# A nanobody on the helical face of an LprI domain protein

The starting design was a 115-residue nanobody set against a helical surface of its target, a lysozyme inhibitor LprI N-terminal domain-containing protein from Pseudoalteromonas.

Target: MAVLKQISTQRVFAGGIKDAAHAEHIAKQAEVAENDYELIFDELEIQALRRALYSKESDYLFFDYMAAVTEFGETSSEAVAAKQAWLTQRNAIKATYTKPE

Starting design: EVQLVESGGGLVQTGDSLRLSCAASGSISSTAAMAWFRQAPGKQRELVARVAGGGTTKYADFAKVRFTISRDTAKQTVYLQMSSLRPEDTAVYYCAVYDGGKLYWGQGTQVTVSS

In silico complex, binder last:
């Protein structure tokens, strides 16, 4: 679970936040502007969220890619497309929970 | 380290049914992708069926009617129910788990279907 921090005051004003839509709803109720809060995950939570998303959203696409390689060949249009689908989804998940610099 | 333990293989006759099981030791995600592959002598390892973390299944054409993949998330176990077995189903059947970007394979269980 994440917390909401108000940027202007540097104060955490909500916890138990599960995603951006939940964050937006809670910030609106708290009368905190869209550009005046940030959603903060700790490192363990980020790792767990990534792992859960890989397992749910991308890992099965790897099996679909393996099947396409065997059936059509590694250089076939089917295998190339399946590999791209897998990598695109995996990269999107990785980017979702990258820590701010 | 995750290890996969397959069971349920053996010698059966044409038309028989057989249920394969594969249990993961060690912790895997409750939404890990799980699959069955098979490899007949002299052939490439091929997908039989896979189940996604959300429960969606996909089958190879030869398996769509006769085989069912399922899983028990609490036991970290994937099953393959095989019905109406034919001699061409003779192969080593491998369990696979893809979790957290890492692919795990079982050692395989032999299924032999006699005519």

Nothing was measured in a laboratory: every structure and outcome was a computed prediction. Numbering is sequential along each chain and follows no antibody scheme.

Binder residues A33, A35, F37, R50, A96, Y98 and L103 surrounded target F63. Binder R50 also lay against target Y60 and formed a salt bridge with target D64. CDR1 and CDR3 reached target S55 and D59, while the framework met target M66, A67 and T70. Each trial modified the working design, meaning the best one so far.

## CDR3 and CDR2 on the helical face

Trial 1 combined K58Y, Y98A and G101D. Binder Y98 had rested on target D59, F62 and F63, while K58 grazed target D64 and G101 grazed target D59 and R90. Relative to the starting design, the variant was predicted to bind far worse. It could not be placed reliably. Losing the large side chain at 98, or adding an acid near target D59, may have contributed.

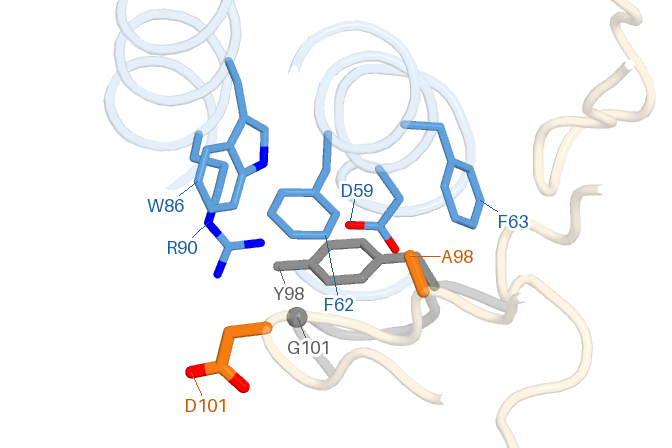
Y98A and G101D with target D59, F62, F63, W86 and R90, showing old side chains in gray, new ones in orange and target residues in blue. Only one of the repeated predictions is pictured each time, with dashes for its possible hydrogen bonds; the text goes by what most predictions agree on, which may be fewer bonds.

Trial 2 paired R50H with G53P. Binder R50 had engaged target Y60, F63 and D64, and G53 had brushed target S55 and K56. So edited, the binder was expected to hold the target less strongly. No dependable pose emerged. Histidine, shorter and mostly neutral, probably could not keep the salt bridge, although proline may also have strained CDR2.

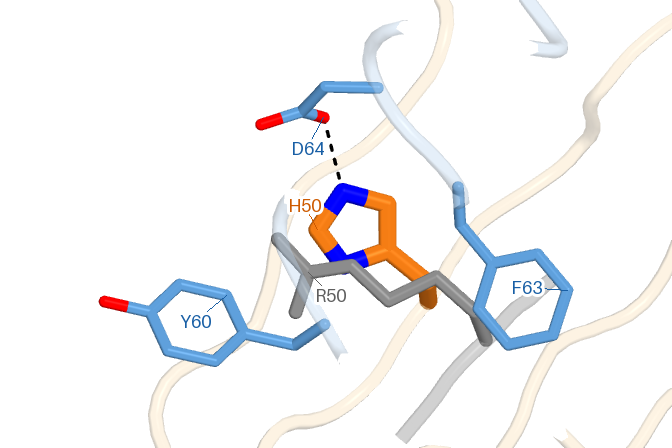
R50H with target Y60, F63 and D64.

Trial 3 made D99E alone. Binder D99 had hydrogen-bonded to target S55 while sitting near the like charge of target D59. The variant's affinity was estimated to be higher, and it became the working design. E99 formed a salt bridge with target R51, and binder L103 gained contact with target M66. The extra methylene probably let the carboxylate reach a positive partner and move away from a negative one.

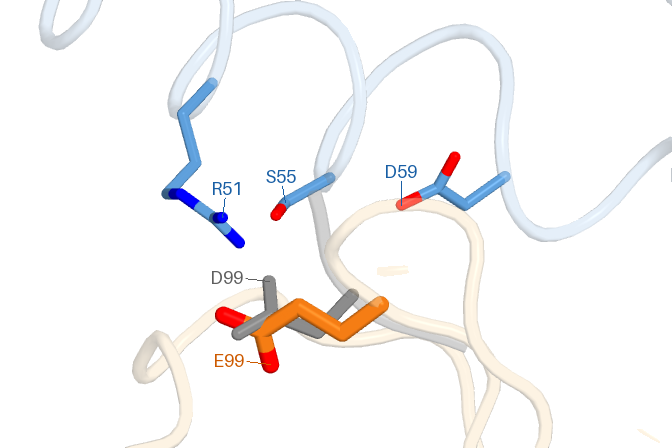
D99E with target R51, S55 and D59.

Trial 4 tested Y98F, at a tyrosine that now lay against target D59, F62, F63 and W86. Computed binding was on par with the working design, and the substitution was not kept. Phenylalanine retained these contacts, suggesting that the hydroxyl added little. Binder E99 also came close to target D59.

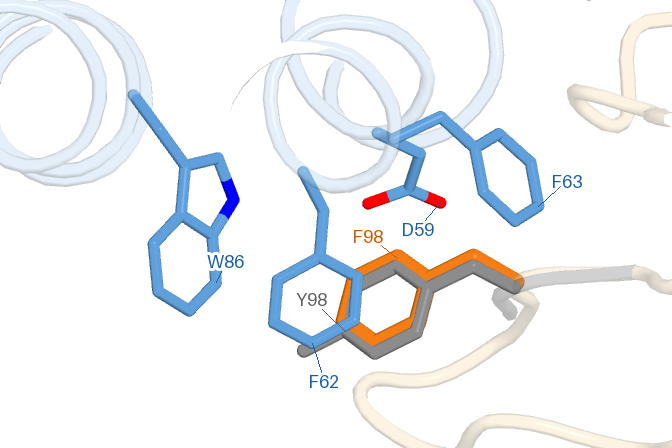
Y98F with target D59, F62, F63 and W86.

Trial 5 combined T31D, Y98F and K102E. Binder T31 had leaned on target S55 and K56, Y98 sat as before, and K102 had no lasting target contact. According to the prediction, this binder held the target better, and all three substitutions were carried forward. F98 kept the ring's contacts, D31 only grazed target S55, and E102 found no steady partner. Binder G53 gained a backbone-to-backbone hydrogen bond with target S55. Since Y98F alone had been neutral, the gain probably involved the other substitutions, perhaps through a small shift in the loops.

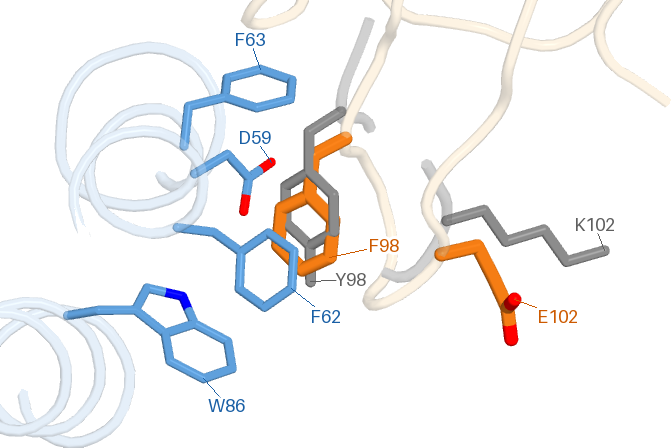
Y98F and K102E with target D59, F62, F63 and W86.

## The loops near target R51, S55 and K56

Trial 6 introduced S27T, G53S and F98W. Binder S27 had brushed target R51, G53 had held the backbone bond to target S55, and F98 had touched target D59, F62, F63 and W86. Modelled recognition of the target was poorer than in the working design. W98 kept its neighbours and added a hydrogen bond to target D59, but T27 had no stable contact, and S53 lay against target K56 without the backbone bond. That loss may have outweighed the new bond, though tryptophan's bulk could also have mattered.

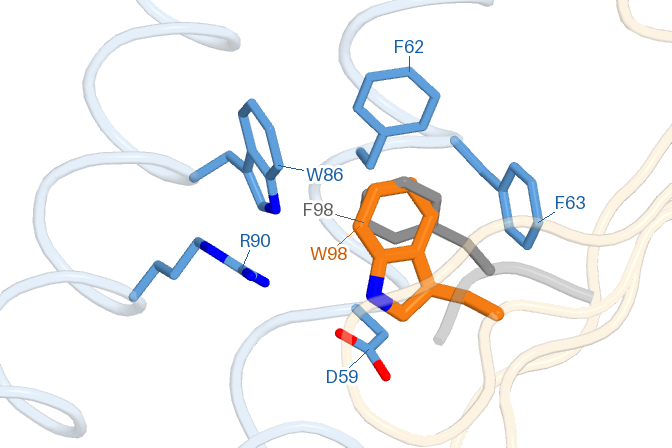
F98W with target D59, F62, F63, W86 and R90.

Trial 7 paired V97Y with G100F, at binder residues that had only skimmed target F63 and D59, respectively. Relative to the working design, the pair was predicted to bind worse. Y97 still hardly reached the target, while F100 settled on target R51. Binder D31 gained contact with target K56, and binder G53 lost its backbone bond. The added rings may have nudged the loops out of position.

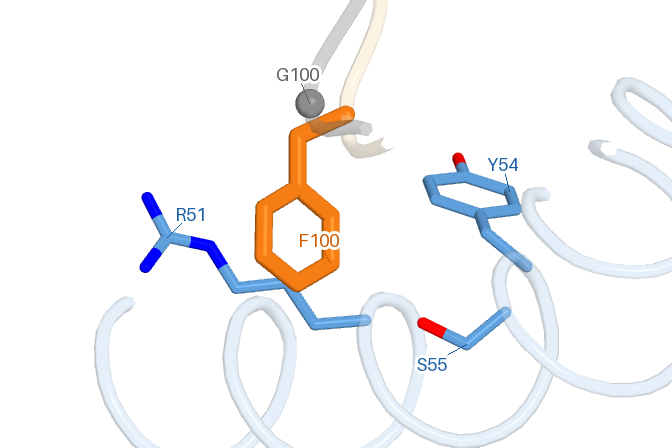
G100F with target R51, Y54 and S55.

Trial 8 made S27N and A52Q. Binder S27 had lightly touched target R51, and binder A52 had rested on target Y60. With these substitutions, the binder was expected to attach less strongly. Q52 still met target Y60, N27 had no steady partner, and binder D31 leaned on target S55 and K56. Binder G53 again lost its backbone bond, possibly because the larger neighbour displaced CDR2.

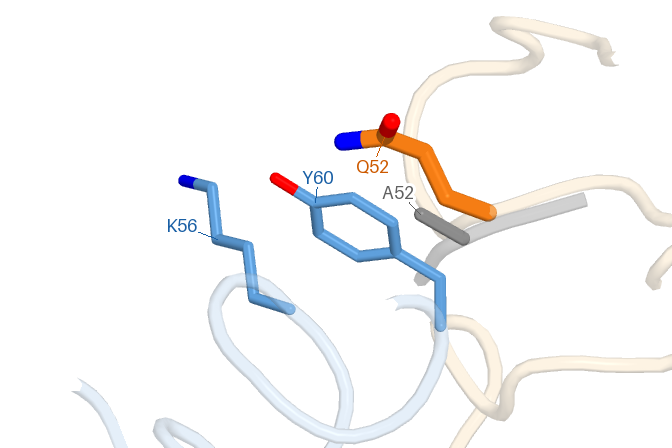
A52Q with target K56 and Y60.

Trial 9 tested G100K, at the glycine that grazed target D59. Affinity was estimated to be close to that of the working design, which stayed unchanged. K100 lay against target R51, bringing like charges together. Packing and repulsion may have roughly cancelled, and the position evidently had room for a side chain.

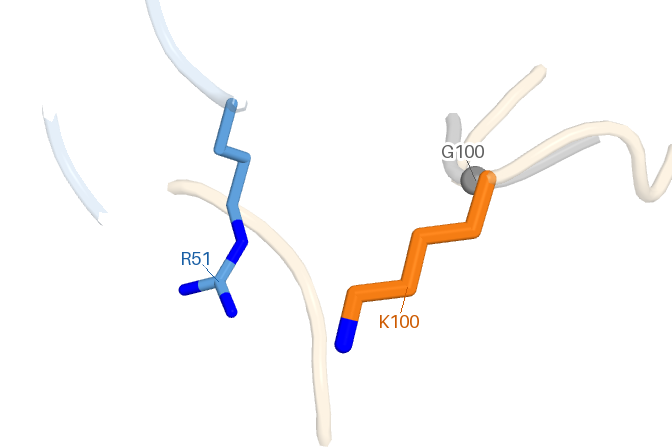
G100K with target R51.

## The surface around target F63

Trial 10 combined A33R, R50K and G100F. Binder A33 had nestled against target D59, Y60 and F63, R50 had spanned target Y60, F63 and D64, and G100 had skimmed target D59. Computed binding was far worse than that of the working design. No trustworthy pose was found. Arginine probably crowded the space at 33, and lysine may have been a poor stand-in at 50, but the effects were not separated.

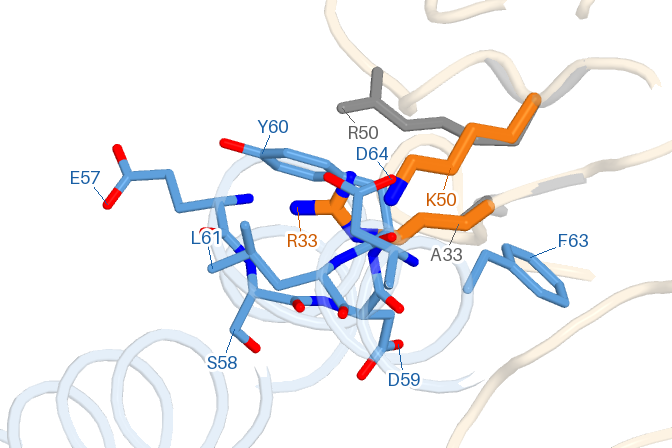
A33R and R50K laid onto the earlier design's pose, with target residues including D59, Y60, F63 and D64.

Trial 11 made R50F alone, replacing the arginine that touched target Y60 and F63 and paired with target D64. The prediction made this binder far worse at holding the target. Its placement was uncertain, but the single substitution tied the loss to position 50. A ring apparently could not replace arginine, whose flat, charged tip can both lie against aromatics and pair with a carboxylate.

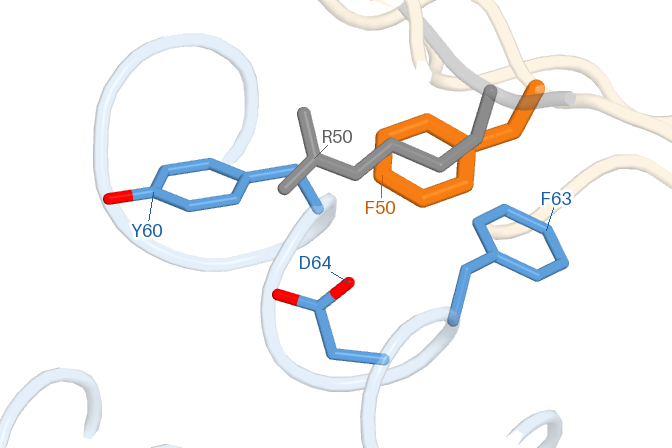
R50F with target Y60, F63 and D64.

Trial 12 tested A96S, at an alanine touching target F63. Modelled recognition was about equal to that of the working design, so alanine stayed. Serine preserved the contact, and binder L103 gained one with target F62. The hydroxyl was probably small enough to fit.

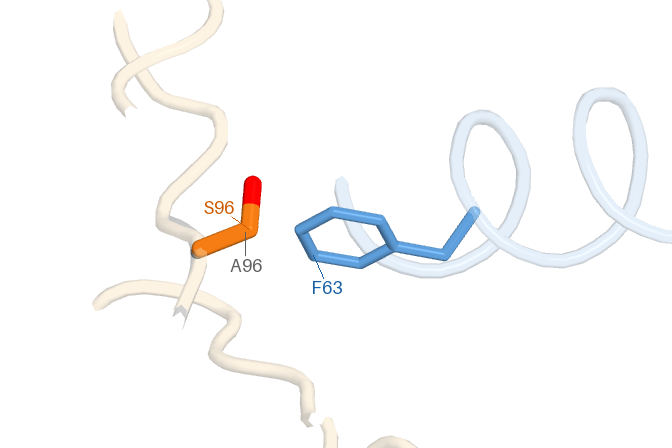
A96S with target F63.

Trial 13 introduced M34L, K58T and A96N. Binder M34 and K58 had only brushed target F63 and D64, respectively, whereas A96 sat against the target F63 ring. Relative to the working design, the variant was predicted to bind far worse. It gave no reliable pose. Asparagine may have been too large and polar beside that ring, or M34L may have disturbed the nanobody's core.

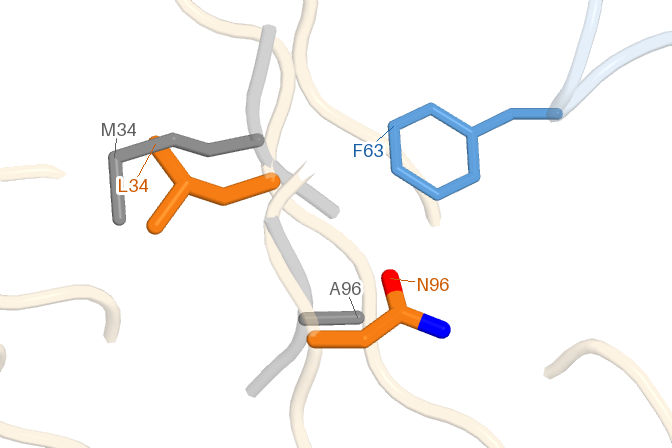
A96N and M34L with target F63.

Trial 14 paired A33S with R50E. Both old residues had touched target Y60 and F63, with A33 also meeting target D59 and R50 bridging to target D64. The edited binder was expected to hold the target far less strongly. It could not be positioned with confidence. Charge reversal probably turned attraction to target D64 into repulsion, while the part played by A33S remained unknown.

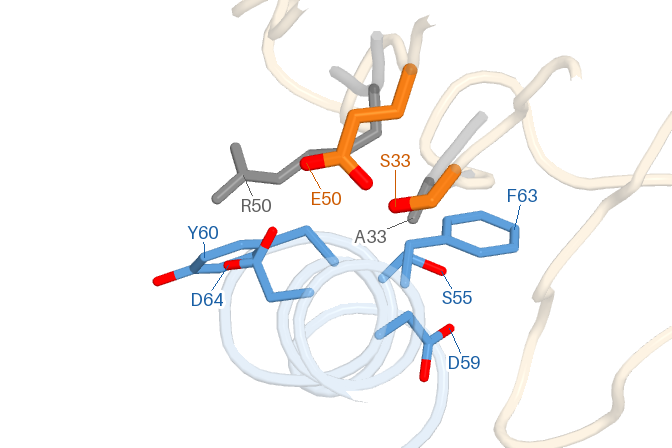
A33S and R50E with target S55, D59, Y60, F63 and D64.

## CDR3 along target S55, D59 and F62

Trial 15 made F98K and E99D. Binder F98 had lain against target D59, F62, F63 and W86, and E99 by then rested on target R51. The variant's affinity was estimated to be higher, and both substitutions entered the working design. K98 kept the ring's partners except target W86. D99 hydrogen-bonded to target S55 and, through its backbone, to target D59. Binder G100 gained a backbone bond to target S55, and binder D31 settled on target S55 and K56. Meanwhile, binder G53 lost its backbone bond and L103 left target M66.

Aspartate had been the poorer choice at 99 beside Y98, so its value apparently depended on context. Lysine may have packed with its aliphatic stem while offsetting the nearby acids, letting the CDR3 backbone approach the helix.

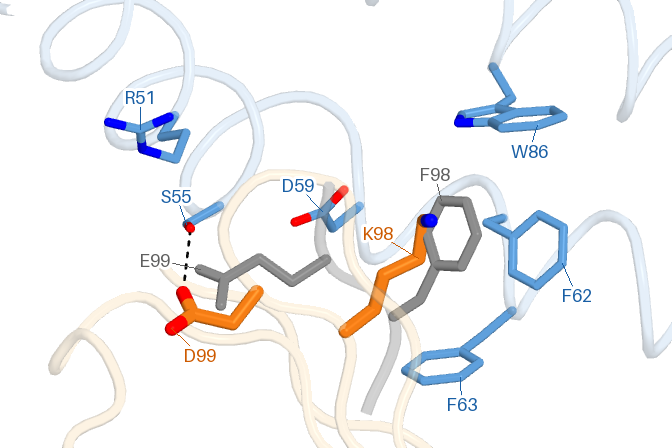
F98K and E99D with target R51, S55, D59, F62, F63 and W86.

Trial 16 combined A96R and L103W. Binder A96 had touched target F63, and L103 had touched target F62 and F63. Computed binding was far worse than that of the working design. R96 still met target F63, but W103 made no lasting contact and binder W105 lost target M66. The added bulk probably pushed this hydrophobic patch apart.

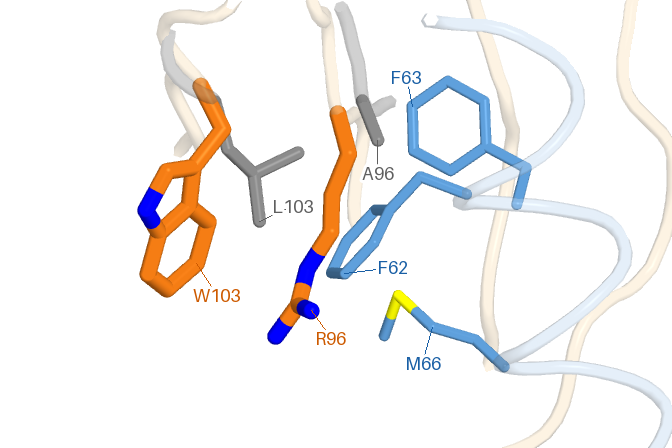
L103W and A96R with target F62, F63 and M66.

Trial 17 paired R50N with G100E. Binder R50 had engaged target Y60, F63 and D64, and the G100 backbone had bonded to target S55 and D59. According to the prediction, the pair left the binder far worse at holding the target. No credible pose resulted. Asparagine lacks arginine's reach and charge, which probably mattered, and glutamate may have been repelled by target D59.

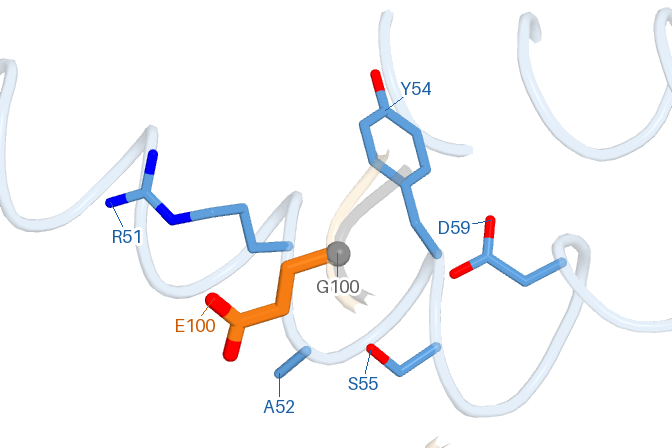
G100E laid onto the earlier design's pose, with target R51, A52, Y54, S55 and D59.

## What this target wants from a binder

The best design overall came from trial 15. It differed from the start by T31D, Y98K and K102E, position 99 having returned to aspartate. It was predicted to bind far better than the starting design, with moderate confidence in the modelled interface.

Final design: EVQLVESGGGLVQTGDSLRLSCAASGSISSDAAMAWFRQAPGKQRELVARVAGGGTTKYADFAKVRFTISRDTAKQTVYLQMSSLRPEDTAVYYCAVKDGGELYWGQGTQVTVSS

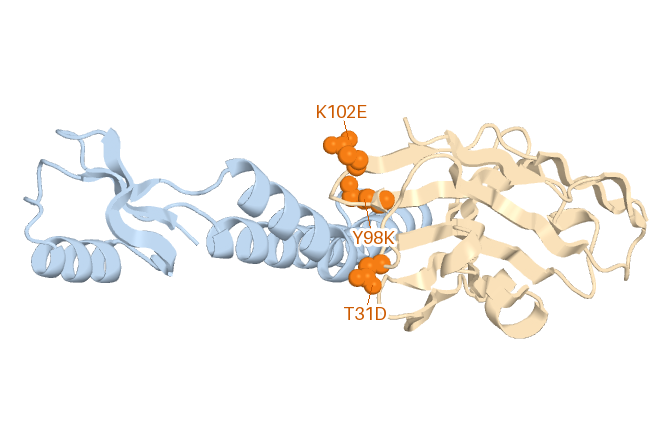
The whole final complex, with the target pale blue, the binder pale orange and side chains that differ from the start as orange spheres.

The predictions favored a close fit around target F63, with small residues at binder positions 33, 35 and 96, and hydrophobic F37, L103 and W105 covering the patch of target F62, F63 and M66. Serine was tolerated at 96. They also favored arginine at binder position 50, against target Y60 and D64. Every variant lacking it fared worse, although only R50F was tested alone.

At binder position 98, the predictions accepted tyrosine, phenylalanine or lysine, each long enough to reach target F62 and F63. The preferred combination was K98 with D99, with the backbone of binder residues 99 to 101 hydrogen-bonding along target S55 and D59. Beside Y98, glutamate was preferred at 99.

The clearest thing to avoid was replacing binder R50. Bulk at binder positions 33, 52, 96, 97 or 103, alanine or tryptophan at 98, phenylalanine or glutamate at 100, and replacement of G53 also accompanied weaker predicted binding, but only alongside other substitutions, so those cautions are less certain.